User: The target is a DUF4352 domain-containing protein from Streptomyces: MSVTVVSAKYVTPAEVGTTNKPQGQYVELTLTMKDTGKSPARVMTYGNLKWEDSSTAAQDVTTLEGVGTGASLDTEYKPGQSVTGKLVLDVARKGGVLSYTYTEDPDAEAVFKVKLPSA

The starting nanobody is: DVQLVESGGGLVQAGGSLRLSCAASGFTFSDYTMYWGRQAPGKGREWVSGISGDGLIEAYASSVKGRFTISRDNAKNTLYLQMNNLKPEDTALYYCVKGLPGVLIVNPDLDEFDYWGQGTQVTVSS

Predicted starting complex, target first:
């Protein structure tokens, strides 16, 4: 599985079409994910993302369902298939690191981390 | 000519720490994803960690998660691996690998890349 960060930016509720207020700070993350392996792979960001920084130990992150546009990253990828999609996340504050535990079927568990823009 | 030169290996007791360096030359370092791999005696090559060209994405094998930290200094054309809480099973020849521009592959087949360093030996005594 390959990962490319297309963009990461902090957004207001209005910019992403919701009236919900964040508990901390909304960040919009645009990723391209591609199955570069020889077997089908499943991505499930829902429930598998954590956020941390120098003052806060890793915490589960709330993903806003039905917010934003574009294709969902959470699907099964056949070899060579890719998705570019958006996530809107409620993180405690600007900065820090978002982590995802990768559980692709044929391989050992792996973790990737994305550094978010600083404050 | 692409060159990758690893350093910082050595003998350390279990629970100890080492910091590996990989000096890169012959290409625009900041454009490329970089990887650390390792090879234990009599074993195949194993992916350890990867980092995107801009340093915004890091990936780790589960065997080193929470103990190893990859980093890069693009001004110095240098890749790093901070290894903490070392275990005897971390004993291996550690080498850096030049990846592809703009793409980080999680759990790659490192044998498919064209350029590797010669490696630096890490030996962890029990």

Where do they meet?

Expert: Mainly along two target strands, M1 to V6 and A110 to K115. The nanobody's CDR3 pairs with the first, and CDR2 and nearby framework with the second. Numbering is sequential along each chain, not an antibody scheme. All structures and outcomes here are computed, not measured.

User: With the start as the reference, what does L56→I do?

Expert: L56, in CDR2, shares a backbone hydrogen bond with target K115. The design is more likely to bind, by the model, and becomes the reference. Isoleucine keeps that bond, and its β-branched side chain may favor the extended shape needed for strand pairing.

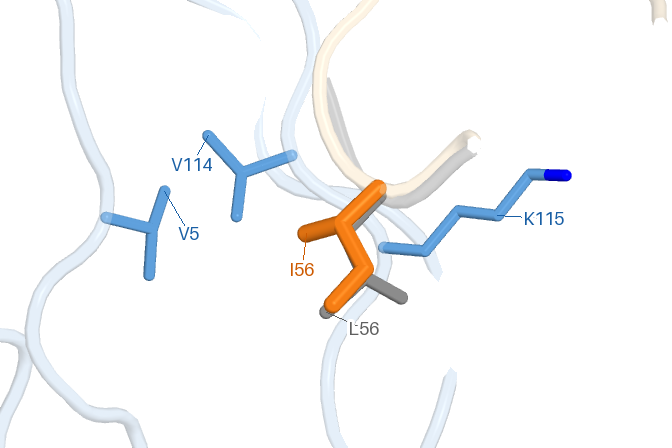
L56→I near target V5, V114 and K115, with the old side chain gray, the new orange and target residues blue. Throughout, dashed lines are the polar contacts of just the one model drawn; only those that persist from model to model count as bonds in the text.

User: And N107→H, in CDR3?

Expert: N107 has no steady partner on the target. The mutation is predicted to be advantageous and is carried forward. Histidine rests against target A108, so its ring probably adds useful packing.

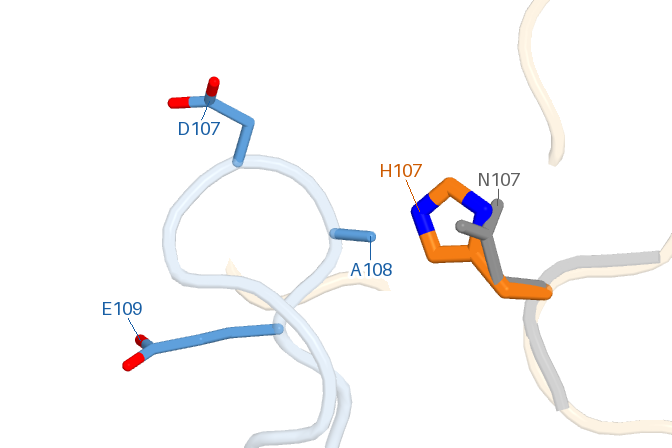
N107→H near target D107, A108 and E109.

User: What about I56→N, V103→I and V106→P together?

Expert: I56 and V106 bond to the backbone of target K115 and M1, while V103 grazes target S2 and T4. This design is far inferior by the score, with no reliable placement. Proline lacks a backbone NH and could disrupt pairing, but no single mutation can be blamed.

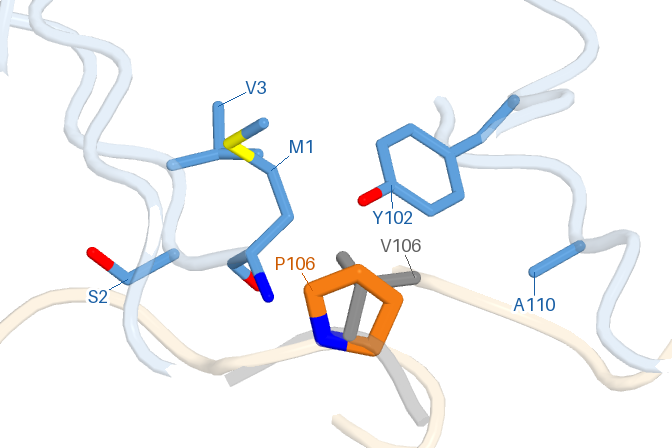
V106→P laid onto the earlier pose, near target M1, S2 and V3.

User: Does V103→K change anything?

Expert: V103, in CDR3, only brushes target S2 and T4. Lysine is predicted to be tolerated, without gain, so the reference stays. It packs against target S2, and binder G102 gains a hydrogen bond to target T4, but the like charge of target K34 nearby may offset this.

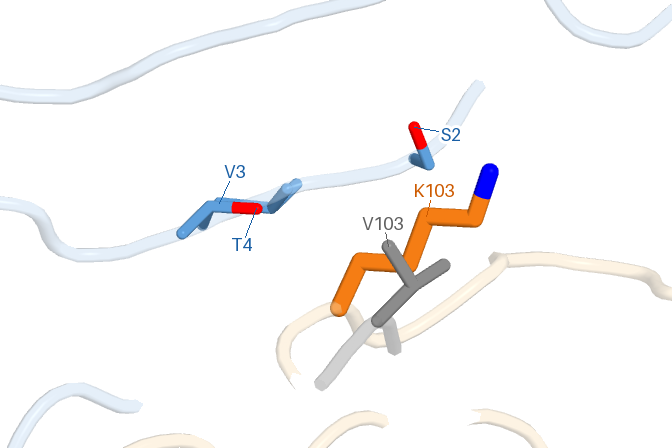
V103→K beside target S2, V3 and T4.

User: How does V106→D fare?

Expert: V106 pairs with the backbone of target M1. By the model, the design is much less likely to bind. No dependable pose emerges; aspartate's charge and low strand propensity may both suit this position poorly.

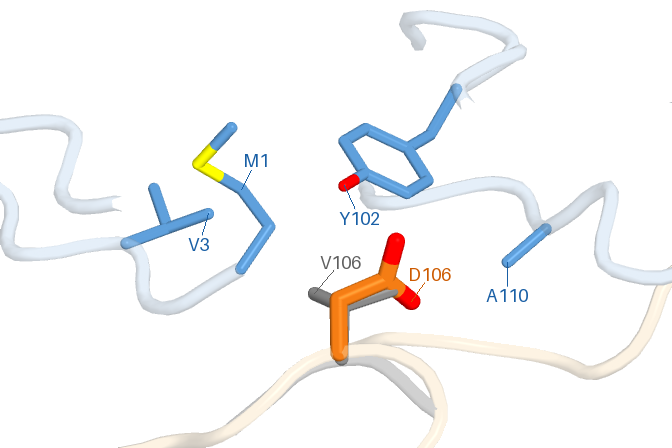
V106→D laid onto the earlier pose, near target M1, V3, Y102 and A110.

User: And I56→W?

Expert: I56 holds the backbone bond to target K115. The modelled interaction gets weaker. Tryptophan keeps the bond and even reaches target V5, which suggests that strand shape matters more here than added surface.

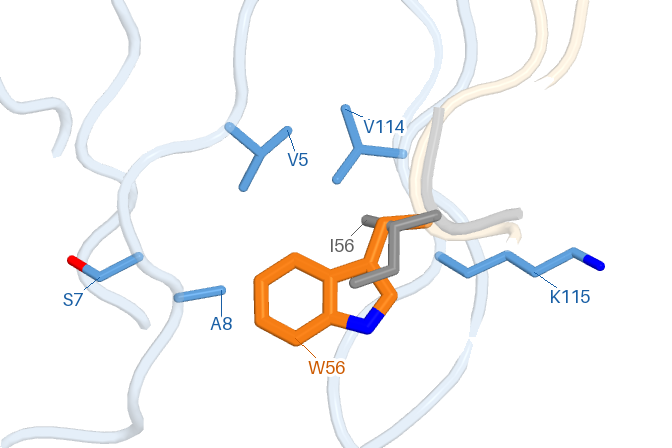
I56→W near target V5, V114 and K115.

User: What happens with E58→L, in CDR2?

Expert: E58 bonds to the backbone of target K113 and forms a salt bridge with target K115. The design is about level by the score and is not kept. Leucine retains only the backbone bond, so the salt bridge appears dispensable.

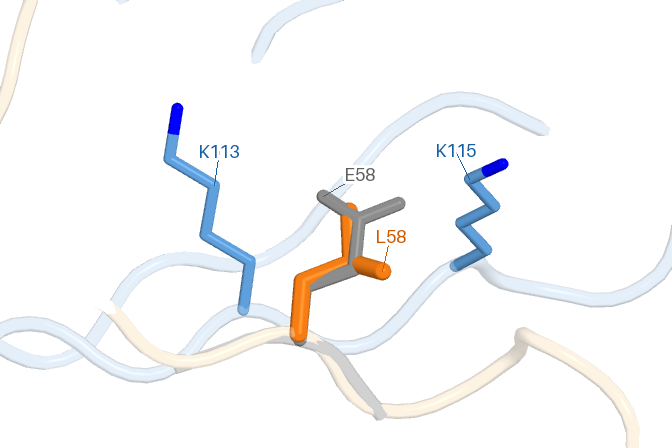
E58→L beside target K113 and K115.

User: Suppose V103→R, L104→V and H107→N come together?

Expert: V103 skims target S2 and T4, L104 pairs with target V3, and H107 lies against target A108. The modelled interaction is about unchanged, and the reference stands. Arginine packs against target S2 near the like-charged K34, valine keeps the pairing, and asparagine hardly reaches A108. Binder G102 also bonds to target T4, so gains and losses may cancel.

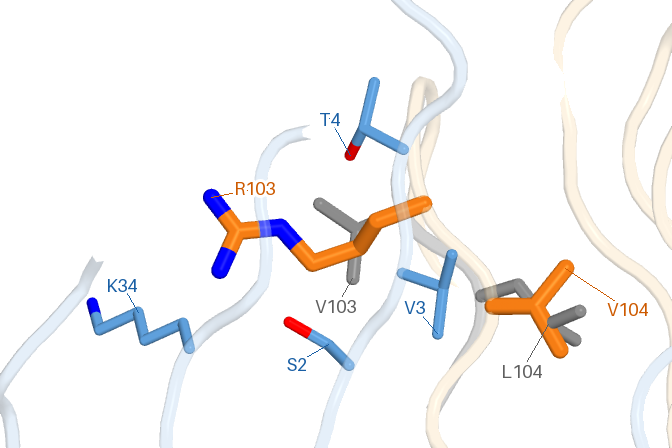
V103→R and L104→V near target S2, V3, T4 and K34.

User: And V103→L alone?

Expert: V103 has just its light contact with target S2 and T4. The mutation is predicted to be severely damaging, leaving no trustworthy pose. The contacts do not explain this, especially as lysine is tolerated.

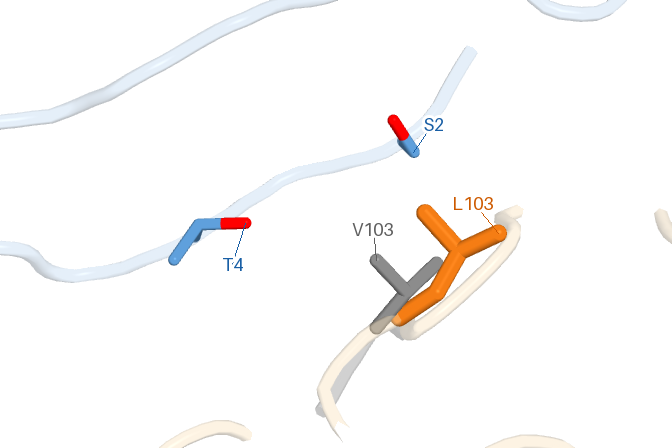
V103→L laid onto the earlier pose, beside target S2 and T4.

User: What does A59→R do?

Expert: A59, in CDR2, lightly touches target V111 and F112. The design is far less likely to bind, by the model, and cannot be placed with confidence. A long, charged side chain probably fits badly against this hydrophobic patch.

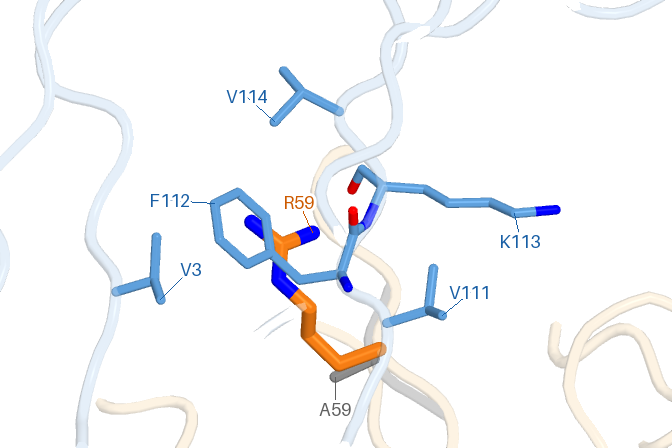
A59→R laid onto the earlier pose, near target V3, V111 and F112.

User: How about I56→V, G102→Q and L104→R?

Expert: I56 and L104 pair with target K115 and V3, and G102 grazes target T4. By the score, the combination is far inferior. With no reliable pose and three mutations at once, the cause stays open.

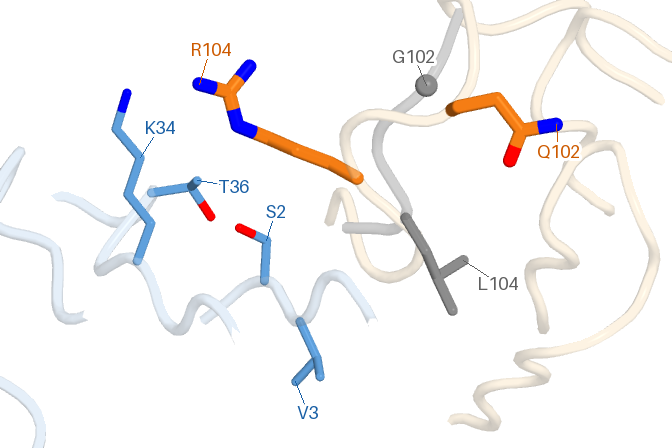
L104→R and G102→Q with target S2, V3, K34 and T36.

User: What about L104→V by itself?

Expert: L104 bonds to the backbone of target V3. The design is less likely to bind, by the model. Valine pairs with target V5 instead, and binder V106 trades its bond to target M1 for one to S2. CDR3 seems to slip along the strand, while binder I57 and Y60 lose some packing. Valine keeps the original pairing in the earlier combination, so its neighbors evidently matter.

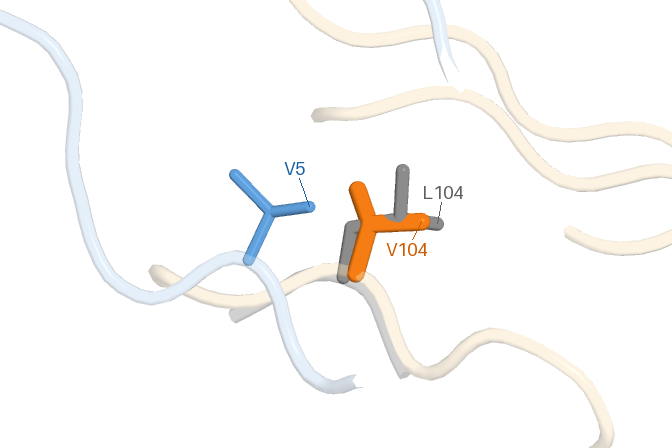
L104→V near target V5, with the old binder laid onto the new pose.

User: And I57→L, V103→K and L104→T?

Expert: I57, in CDR2, covers target V3, T4 and V5; V103 brushes target S2 and T4; L104 pairs with target V3. The modelled interaction gets much stronger, and this design becomes the reference.

L57 still covers target V3 and V5, K103 skims target V3 to V6, and T104 hydrogen-bonds to target T4. The strand pairing moves by one residue: binder I105 now pairs with target V3, and H107 replaces V106 opposite target M1 while also touching target A110. This new register plausibly explains the gain, though no one mutation can take the credit.

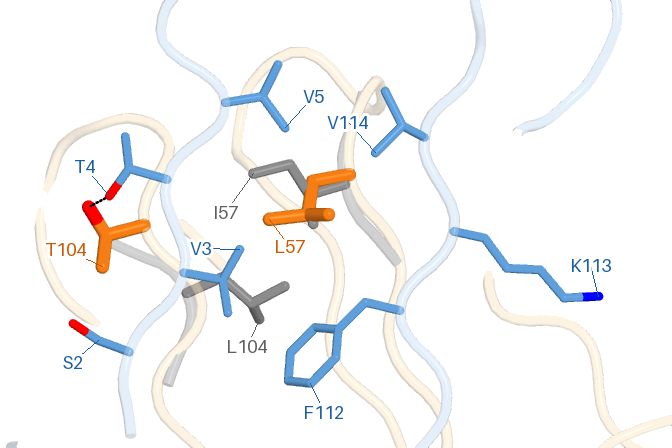
I57→L and L104→T near target V3, T4, V5 and F112.

User: From there, what does I105→S do?

Expert: I105 makes the backbone bond to target V3. Serine is predicted to be very damaging. It turns to target T4, binder T104 and V106 pair with target V5 and V3, and H107 loses target M1 and A108. The hydrophobic isoleucine may be what holds the loop in register.

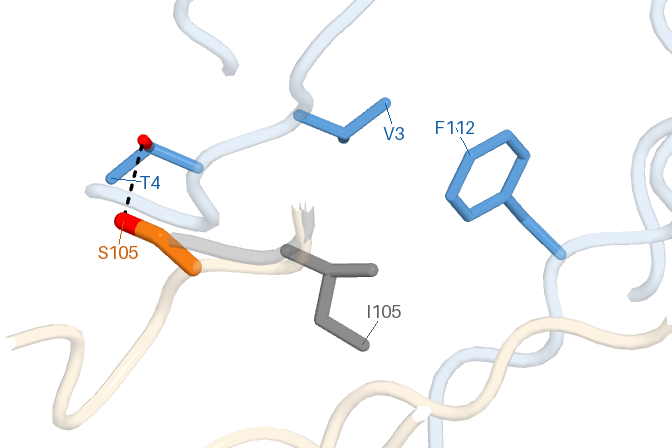
I105→S near target V3, T4 and F112.

User: And V106→N?

Expert: V106 now only grazes target M1, S2 and T36. The design is far inferior by the score. Asparagine packs against target S2, but binder H107 and P108 lose their packing with target A110 and A108. As with aspartate, losing a strand-favoring valine may unsettle the loop.

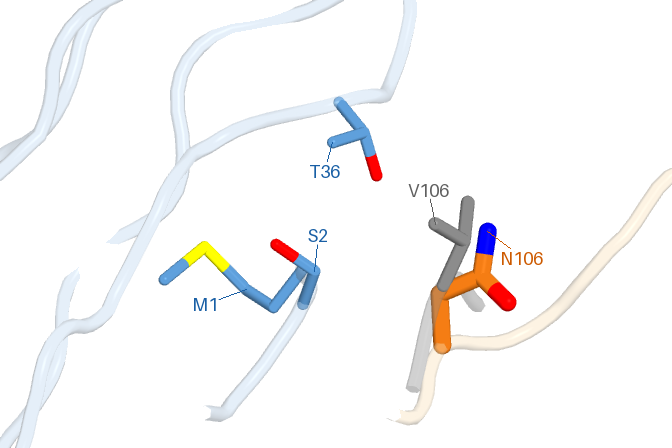
V106→N beside target M1, S2 and T36.

User: How does E58→D fare?

Expert: E58 still bonds to target K113 and bridges to target K115. By the model, this design is much less likely to bind, and it has no dependable pose. Since leucine is tolerated in the earlier reference, side-chain length or strand preference probably counts for more than charge.

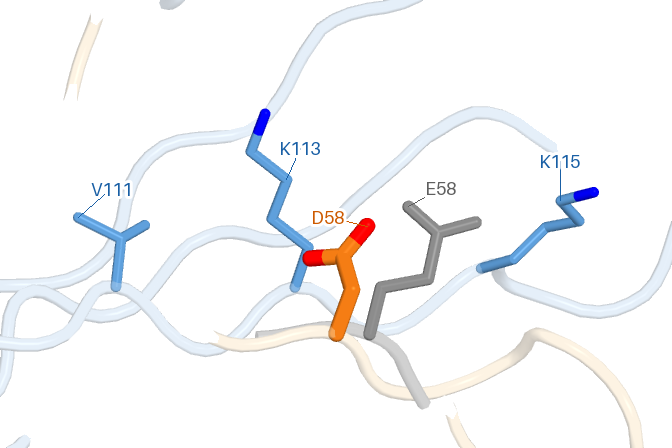
E58→D with target V111, K113 and K115.

User: What about I56→L, T104→L and H107→N?

Expert: I56 bonds to target K115, T104 to target T4, and H107 to target M1 while touching A108 and A110. Restoring these starting residues makes the modelled interaction much weaker. The old register returns, with L104 opposite target V3 and V106 opposite target M1. L56 keeps its bond and N107 bonds to target E109, but binder E58 loses its salt bridge. L57 and K103 thus appear insufficient to hold the newer register.

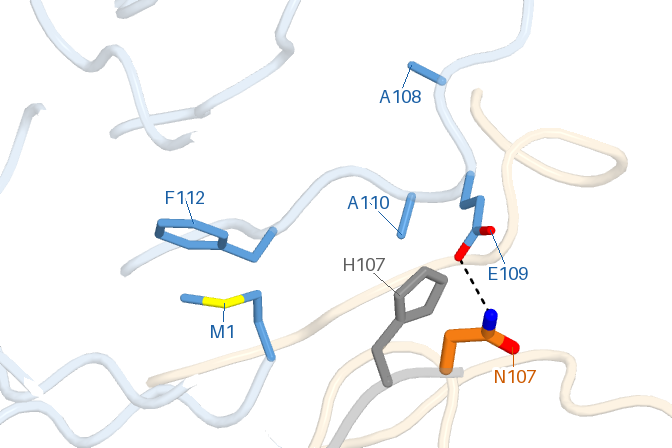
H107→N near target M1, A108, E109 and A110.

User: And A59→L?

Expert: A59 sits against target F112. The mutation is predicted to be strongly damaging. Leucine still touches F112, but binder S62 loses its backbone bond to target E109, and H107 and P108 lose packing with target A110 and A108. As with arginine, bulk may pry the surfaces apart.

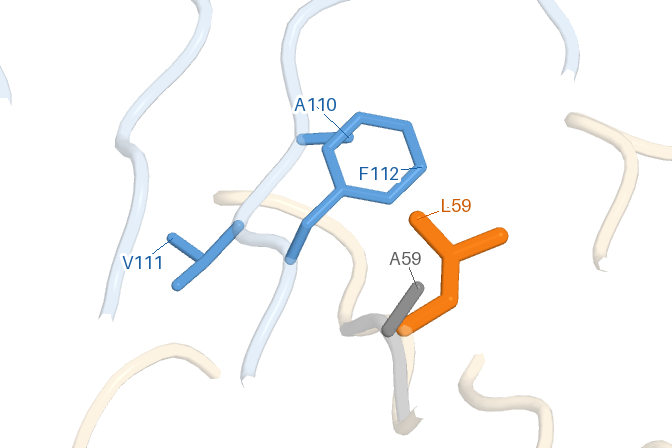
A59→L beside target A110, V111 and F112.

User: Which design is best overall?

Expert: The one carrying L56→I, I57→L, V103→K, L104→T and N107→H. It is far superior to the start by the score, with a confidently predicted interface.

Its sequence is: DVQLVESGGGLVQAGGSLRLSCAASGFTFSDYTMYWGRQAPGKGREWVSGISGDGILEAYASSVKGRFTISRDNAKNTLYLQMNNLKPEDTALYYCVKGLPGKTIVHPDLDEFDYWGQGTQVTVSS

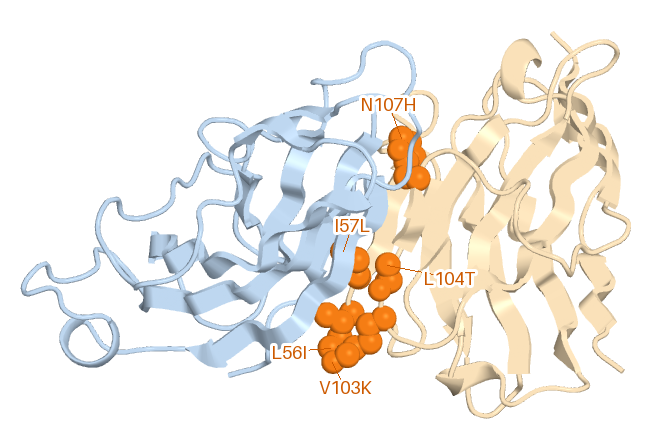
The whole final complex, with the target pale blue, the binder pale orange and side chains that differ from the start as orange spheres.

User: What does this target want from a binder?

Expert: The predictions favor backbone pairing along both strands. Binder I56, E58, Y60 and S62 pair with target K115, K113, V111 and E109. Isoleucine is preferred at 56, a hydrophobic residue at 57 covers target V3 and V5, glutamate or leucine serves at 58, and a small alanine at 59 fits against target F112.

In CDR3, they favor threonine at 104 bonding to target T4, β-branched hydrophobic residues at 105 and 106, and histidine at 107, in the register that pairs I105 with target V3 and H107 with target M1. They disfavor bulk at 59, tryptophan at 56, aspartate at 58, leucine at 103 and small polar residues at 105 or 106, even where these add a contact.